Scientist: The target is an HTH merR-type domain-containing protein from Actinomycetes.

Target sequence: MLLDTVGRSSVEGRAGVLIGELAERTGTSERLLRYYERMGLLSPQRRPNGYRFYDRCAEESVVRIRALLAAGLPTRVIRQVLPCTAENASVLPCPGVLDALRGQLSALDERSARIASARETLVRTIAAAEGALASADPASAAMRERAQEPA

Starting minibinder: NGYRALAMALYDFQLEFLRGAEALSDEDPNEEEEEAMERMFRLLEELSAAISAEDAEGVRETIAEMRELIDRAGMDFLEENLRALERAYDAL

The two are predicted to dock like this:
Amino acid sequence: MLLDTVGRSSVEGRAGVLIGELAERTGTSERLLRYYERMGLLSPQRRPNGYRFYDRCAEESVVRIRALLAAGLPTRVIRQVLPCTAENASVLPCPGVLDALRGQLSALDERSARIASARETLVRTIAAAEGALASADPASAAMRERAQEPA
Amino acid sequence: NGYRALAMALYDFQLEFLRGAEALSDEDPNEEEEEAMERMFRLLEELSAAISAEDAEGVRETIAEMRELIDRAGMDFLEENLRALERAYDAL
């Protein structure tokens, strides 16, 4: 462990954080972080004395893991698209991984289309109901049903 | 096709499972609960792989394991999503 403190301006004092602080920083429970680690999605930096530390790369990875899981990707696929460097775009995933990503995108597109169709049906149904209620307004219809306006 | 319906049902299942997992307390979980959570993560991975491969037998076997796990571990909140997976498989 470096002797530097977090308050120093030098980057060599930038030690990792323990799992509790990682959980706070990412809004992710410690239990879920331990599951990520066991599934091979999160790799803490390990020191000879057994302490586990999580650097900025780990924090970024947790954010990405949560987003990719929320997109419906399985841990097998996520493991292969999570390089430790957040900006390493030169690492190419295996061909089967790209197919899995495209398949999930297609499934999301199909679901989005079905939701949009349901939404359009409700929009039309609401408009029809509103029109029927406006036409049935007894105050408007009865009083103005031929109120002898010069037409 | 029917495998796209399976993928969508799996997506809904995964979202609901993750919502439950994120709600877990950090207090000392029992070993049985922890093993069930890990097993479900693995089953989701297996099902996704089987769907991608259009492996109908793999899909069937994995859904059956998910049903057994949900029943044994008392994950009743996943019951509706599991039924949707079963219906999507039956429609293949």
């Amino acid at each position: 462990m470096l002797l530097d403190t977090v308050g120093r301006s030098s980057v060599e004092g930038r030690a990792g954080v323990l799992i509790g602080e990682l959980a706070e920083r990412t809004g992710t429970s410690e239990r879920l972080l331990r599951y990520y680690e066991r599934m091979g999605l999160l790799s803490p930096q390990r020191r000879p004395n057994g302490y586990r530390f999580y650097d900025r790369c780990a924090e970024e990875s947790v954010v990405r893991i949560r987003a990719l899981l929320a997109a419906g990707l399985p841990t097998r696929v996520i493991r292969q698209v999570l390089p430790c460097t957040a900006e390493n775009a030169s690492v190419l995933p295996c061909p089967g991984v790209l197919d899995a990503l495209r398949g999930q995108l297609s499934a999301l597109d199909e679901r989005s289309a079905r939701i949009a169709s349901a939404r359009e049906t409700l929009v039309r149904t609401i408009a029809a109901a509103e029109g029927a209620l406006a036409s049935a307004d007894p105050a408007s219809a009865a009083m103005r049903e031929r109120a002898q306006e010069p037409a | 096709n029917g495998y796209r319906a399976l993928a969508m049902a799996l997506y809904d299942f995964q979202l609901e499972f993750l919502r439950g997992a994120e709600a877990l307390s950090d207090e000392d979980p029992n070993e049985e609960e922890e093993e069930a959570m890990e097993r479900m993560f693995r089953l989701l991975e297996e099902l996704s792989a089987a769907i991608s491969a259009e492996d109908a037998e793999g899909v069937r076997e994995t859904i059956a394991e998910m049903r057994e796990l949900i029943d044994r571990a008392g994950m009743d909140f996943l019951e509706e999503n599991l039924r949707a997976l079963e219906r999507a498989y039956d429609a293949l």

Colleague: Every structure and outcome here reflects how a prediction model sees the interface, and none is a laboratory measurement.

Scientist: What does Phe41Asp do in the binder's second helix?

Colleague: It underperforms the starting design in silico. Phe41 rests against target Leu32, Tyr35 and Met39, whereas the aspartate mutant has no reliable bound arrangement. A small, charged group is probably a poor replacement for a ring on this hydrophobic patch. The starting design remains our template.

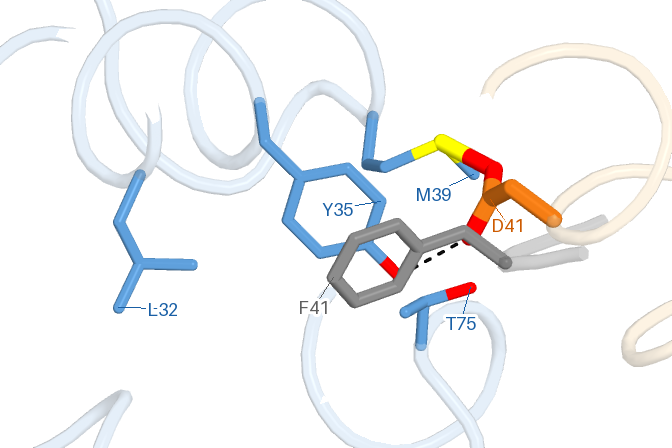
Phe41Asp, with the old side chain in gray, the new one in orange, and target Leu32, Tyr35, Met39 and Thr75 in blue. In every panel, a dashed line is a polar contact in that particular model; the discussion ignores those that don't recur across predictions.

Scientist: And Glu45Asp, one turn along that helix?

Colleague: Predicted affinity is higher, and this mutant becomes the template. Glu45 hydrogen-bonds to target Thr75 and the backbone of Arg76, and forms a salt bridge with Arg79. Aspartate gives up the salt bridge but keeps those hydrogen bonds, adds one to the Thr75 backbone, and nestles against Pro74 and Thr75. The shorter acid seems better placed to cap the start of this target helix, where backbone amides typically lack partners.

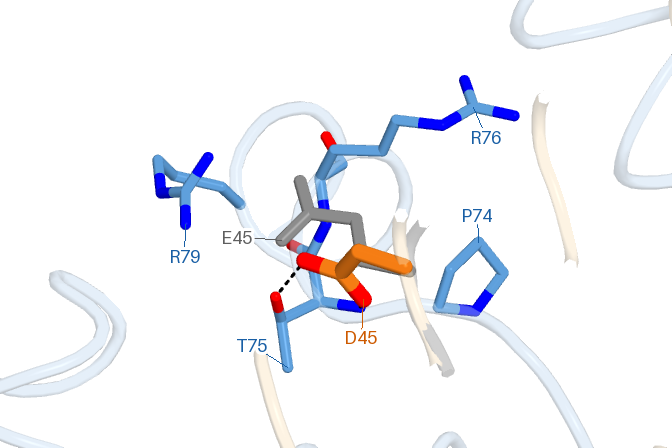
Glu45Asp beside target Pro74, Thr75, Arg76 and Arg79.

Scientist: How does Glu33Trp fare, early in the second helix?

Colleague: It ranks lower than the template. Glu33 forms a salt bridge with target Arg31, while tryptophan only lies against that arginine. Elsewhere, binder Arg42 gains contact with target Met39, and binder Asp26 loses its packing against target Glu30. The bulky ring may disturb the neighbouring binder loop, so the lost charge need not be the cause.

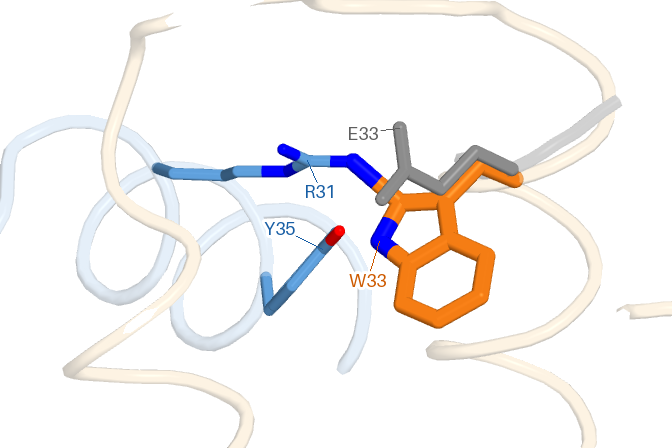
Glu33Trp with target Arg31 and Tyr35.

Scientist: What about Gln14Tyr, in the first helix?

Colleague: The modelled interaction gets much weaker. Gln14 sits against target Gly72 and hydrogen-bonds to the backbone of Leu69 and Leu73. With tyrosine, the binder cannot be placed with confidence. Its rigid ring presumably cannot reproduce the way a compact amide donates and accepts hydrogen bonds.

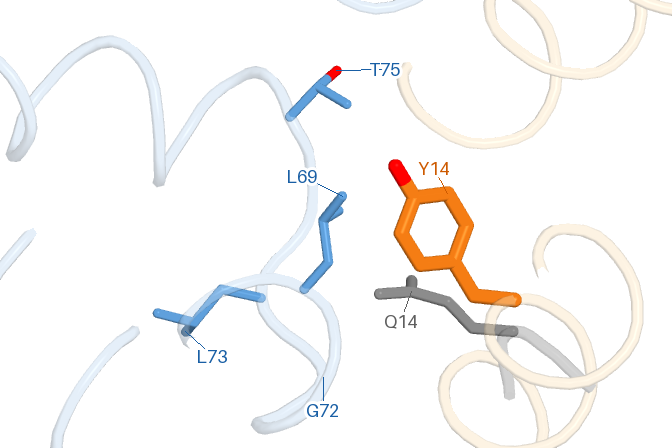
Gln14Tyr near target Leu69, Gly72, Leu73 and Thr75.

Scientist: Does Ala49Asp, late in the second helix, change anything?

Colleague: Predicted affinity is about the same, so the template keeps alanine. Ala49 only grazes target Arg76, and aspartate forms a salt bridge with it. At the rim of an interface, such a pair may barely repay the cost of displacing water.

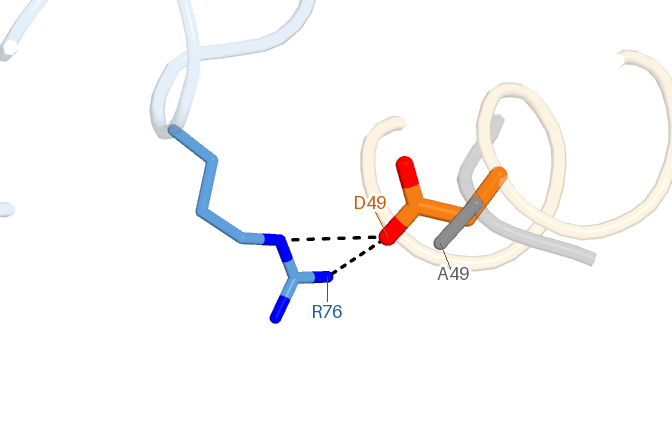
Ala49Asp opposite target Arg76.

Scientist: Back at binder position 45, what happens with Asp45Gly?

Colleague: It is predicted to weaken binding sharply, and no dependable complex emerges. Glycine removes the carboxylate that bonds to target Thr75 and Arg76, along with the side chain's packing against Pro74. It may also loosen the binder's helix.

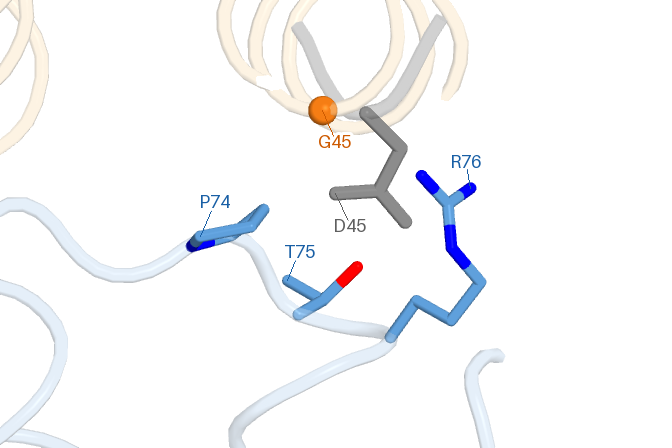
Asp45Gly with target Pro74, Thr75 and Arg76.

Scientist: And a large side chain there, Asp45Tyr?

Colleague: That ranks far lower, again without a trustworthy bound structure. Tyrosine can hydrogen-bond, but its hydroxyl probably lies too far out to take over aspartate's bonds to the target backbone at Thr75 and Arg76. Asp45 stays.

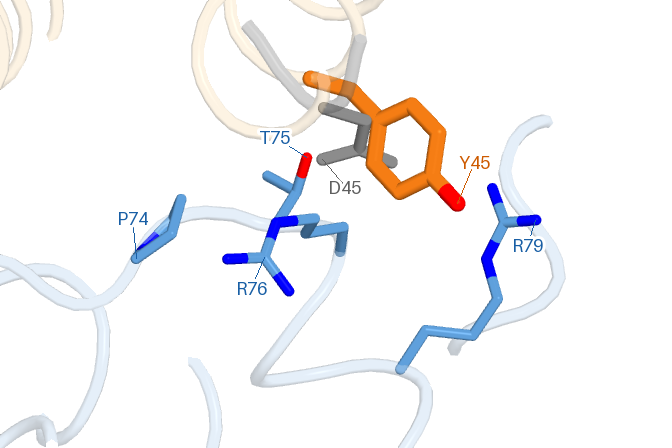
Asp45Tyr alongside target Pro74, Thr75, Arg76 and Arg79.

Scientist: How does Phe41Ile compare with the template?

Colleague: It underperforms by a wide margin in silico, and the binder's placement becomes uncertain. Isoleucine is hydrophobic, but it is shorter and branches near the backbone. The target patch around Tyr35 and Met39 appears to need phenylalanine's reach and flat face as well as its nonpolar character.

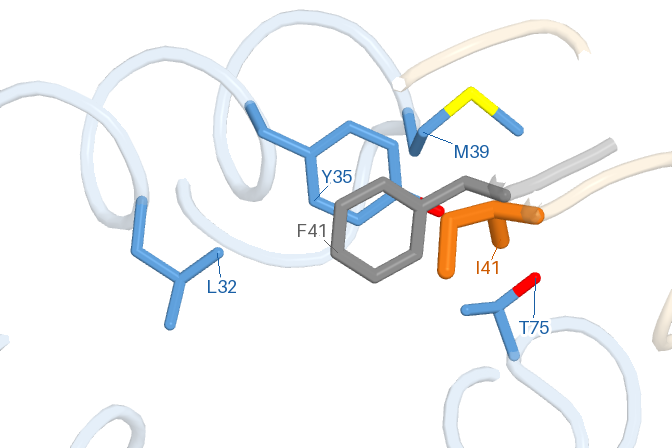
Phe41Ile facing target Leu32, Tyr35, Met39 and Thr75.

Scientist: What comes of Gln14His?

Colleague: Predicted affinity is lower. Histidine still touches target Gly72, but the hydrogen bonds to the Leu69 and Leu73 backbone disappear. Binder Arg42 picks up a contact with target Met39, which evidently does not compensate. Being polar seems insufficient here unless the donor and acceptor are positioned as in glutamine.

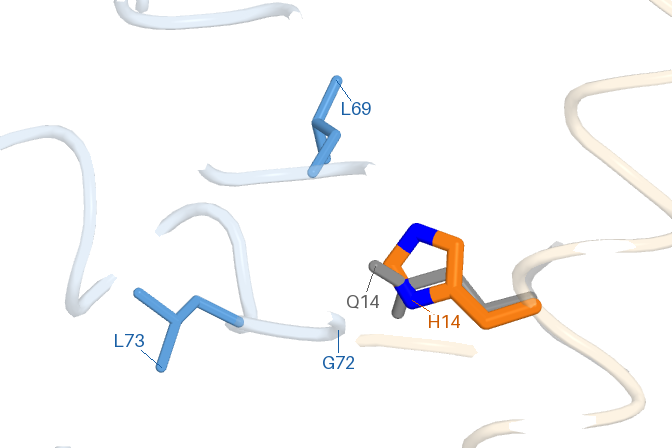
Gln14His beside target Leu69, Gly72 and Leu73.

Scientist: What is the effect of Glu38Ile, in the second helix?

Colleague: The modelled interaction gets stronger, and the mutation joins Asp45 in the template. Binder Glu38 packs against target Arg38 and pairs with its charge. Isoleucine instead spans target Tyr35, Arg38 and Met39, plausibly extending the hydrophobic contact next to binder Phe41. Meanwhile, binder Glu35 takes over the salt bridge to target Arg38, and binder Arg42 meets target Met39. The packing thus broadens while the target's charge keeps a partner.

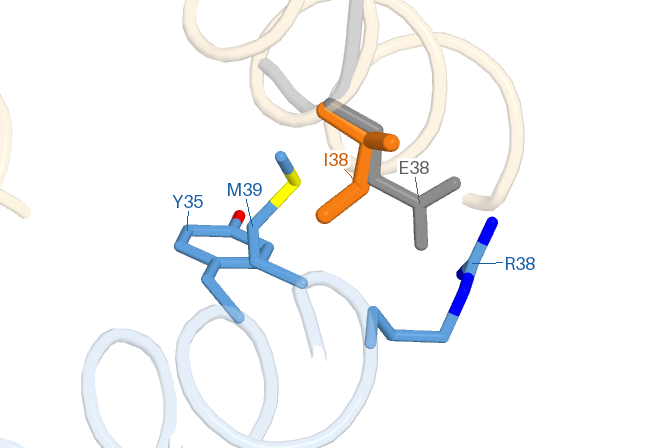
Glu38Ile with target Tyr35, Arg38 and Met39.

Scientist: And Leu10Arg, in the first helix?

Colleague: It is predicted to strengthen binding and is carried forward too. Leu10 has no consistent contact with the target, whereas arginine reaches the backbone of target Gly72 and donates a hydrogen bond. Binder Met8 also gains packing against target Ala107, and binder Asp45 regains a bond to the target Arg76 backbone that had lapsed in the template. Binder Pro29 loses touch with target Arg31. The bond to Gly72 is a likely contributor, though these other shifts may matter.

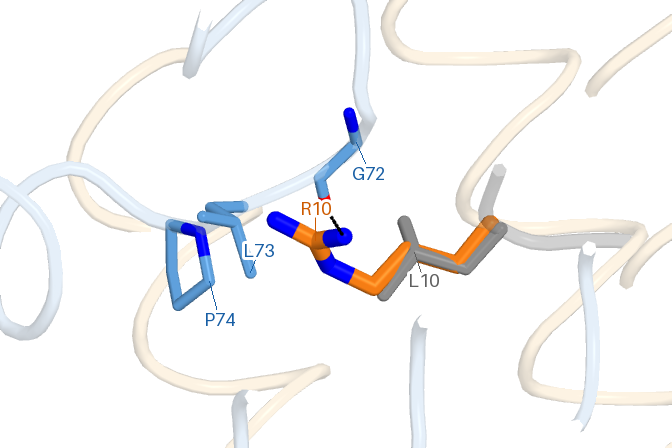
Leu10Arg near target Gly72, Leu73 and Pro74.

Scientist: Where does Met37Tyr, in the second helix, rank?

Colleague: About level with the template, which retains methionine. Both side chains lean on target Tyr35, and the ring finds no additional partner. Either shape seems able to supply this contact.

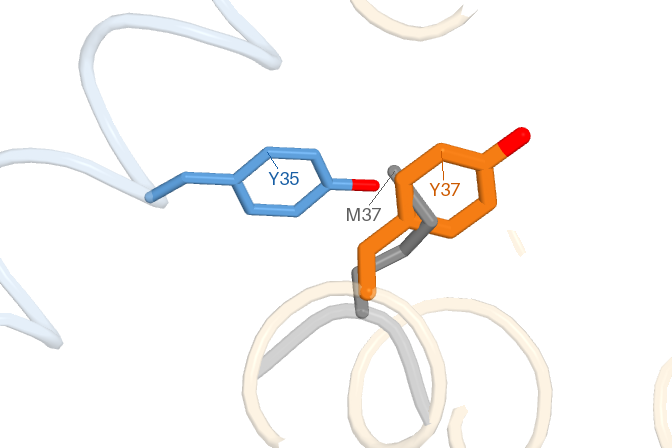
Met37Tyr beside target Tyr35.

Scientist: What does Gln14Phe do?

Colleague: This mutant underperforms in silico. Phenylalanine lies against target Leu69 and Gly72, but its side chain cannot hydrogen-bond to the backbone. Binder Met8 also loses contact with target Ala107. Taken with tyrosine and histidine, this suggests that a ring's packing cannot replace glutamine's hydrogen bonds.

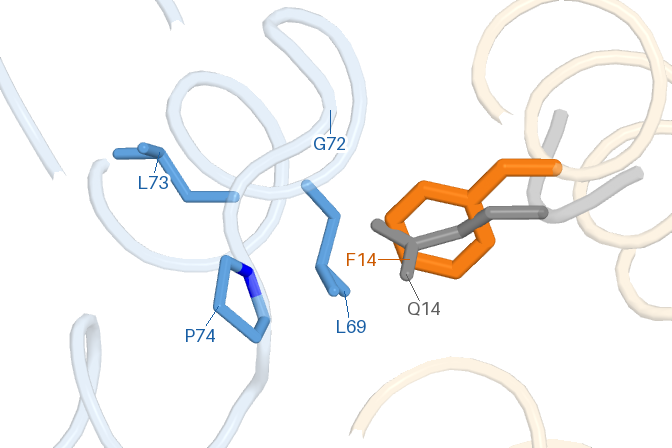
Gln14Phe with target Leu69, Gly72, Leu73 and Pro74.

Scientist: How does Phe41Ile fare now that the template carries Ile38 and Arg10?

Colleague: Predicted affinity is lower again, though the drop is less severe. This time isoleucine has a defined position, touching target Tyr35 and Met39 as phenylalanine does, while binder Glu33 loses its salt bridge with target Arg31. The local contacts do not explain the decline, although the smaller side chain may cover the same partners less fully. The newer template may cushion the change, but the roles of Ile38 and Arg10 in that cannot be separated.

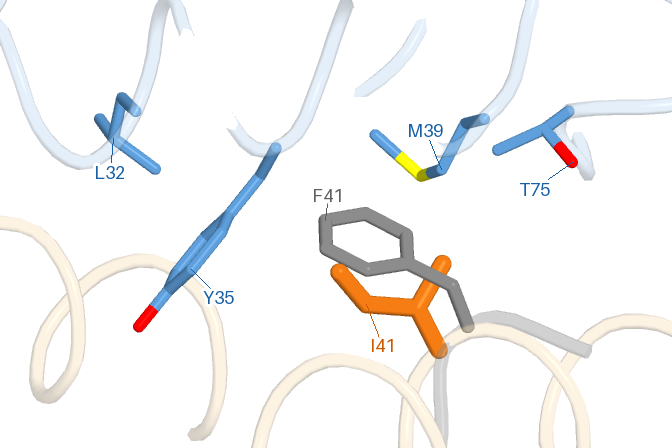
Phe41Ile among target Leu32, Tyr35, Met39 and Thr75.

Scientist: What about Tyr11Phe, in the first helix?

Colleague: The modelled interaction is essentially unchanged, and Tyr11 stays. Removing the hydroxyl costs a hydrogen bond to the backbone of target Ala70. The ring still covers target Ala71, Gly72 and Leu108, and now touches Arg111 as well. Its packing probably matters more than the hydroxyl.

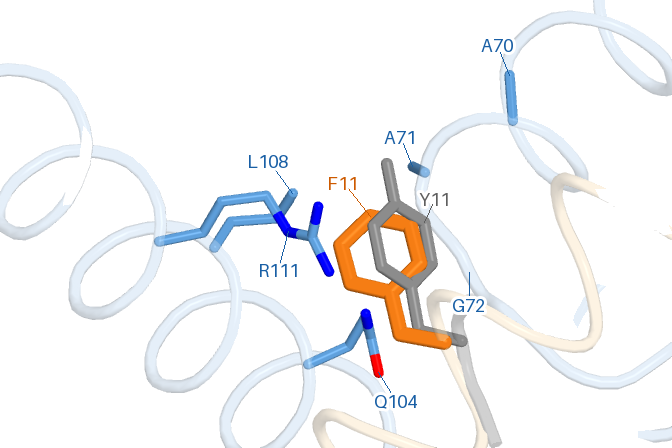
Tyr11Phe with target Ala70, Ala71, Gly72, Gln104, Leu108 and Arg111.

Scientist: Returning to binder position 33, what happens with Glu33Gln?

Colleague: It ranks about the same and is not adopted. The salt bridge to target Arg31 vanishes, and glutamine makes no lasting contact in its place. That bridge looks dispensable, perhaps because binder Glu34 also pairs with Arg31 in the template. This points toward bulk as the problem with tryptophan, although that mutant has an earlier template.

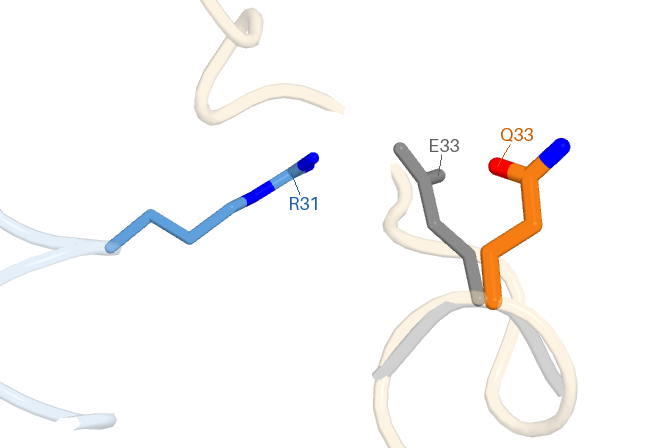
Glu33Gln near target Arg31.

Scientist: And Phe13Leu, in the first helix?

Colleague: Predicted affinity holds steady, so the template keeps Phe13. Neither side chain engages the target consistently, which fits a position outside the interface, even though it is next in sequence to binder Gln14.

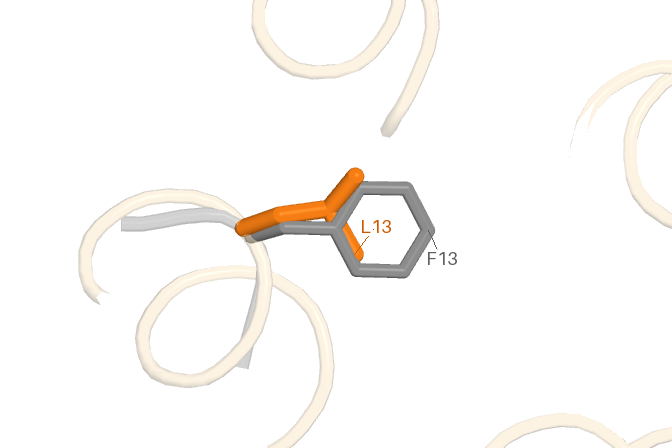
Phe13Leu, with no target residue close enough to be drawn.

Scientist: Which design ranks highest overall?

Colleague: The one carrying Leu10Arg/Glu38Ile/Glu45Asp. It far outperforms the starting design in silico, and its interface is predicted with confidence.

Final sequence: NGYRALAMARYDFQLEFLRGAEALSDEDPNEEEEEAMIRMFRLLDELSAAISAEDAEGVRETIAEMRELIDRAGMDFLEENLRALERAYDAL

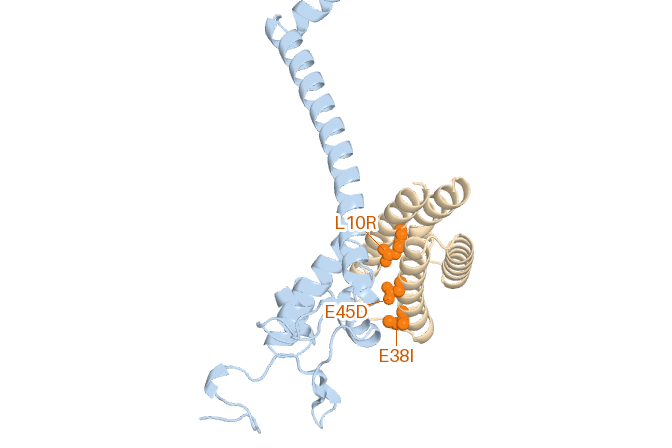
The whole final complex, with the target in pale blue, the binder in pale orange, and the side chains of Leu10Arg/Glu38Ile/Glu45Asp as orange spheres.

Scientist: So what does this target want from a binder?

Colleague: The predictions favor side chains that hydrogen-bond to the target backbone from Leu69 to Arg76. On the binder, that means glutamine's amide at 14, a short aspartate at 45 and arginine's long reach at 10. They also favor hydrophobic cover for target Tyr35 and Met39, supplied by binder Phe41 and Ile38, with a nearby acid to pair with target Arg38.

There is more latitude elsewhere on the binder. Position 11 accepts tyrosine or phenylalanine, 37 methionine or tyrosine, and 13 phenylalanine or leucine. Adding a salt bridge at 49 or removing one with glutamine at 33 makes little predicted difference.

The predictions argue against rings at 14, glycine or tyrosine at 45, aspartate or isoleucine at 41, and tryptophan at 33. At the key positions, length and shape appear to matter even between side chains of the same chemical class.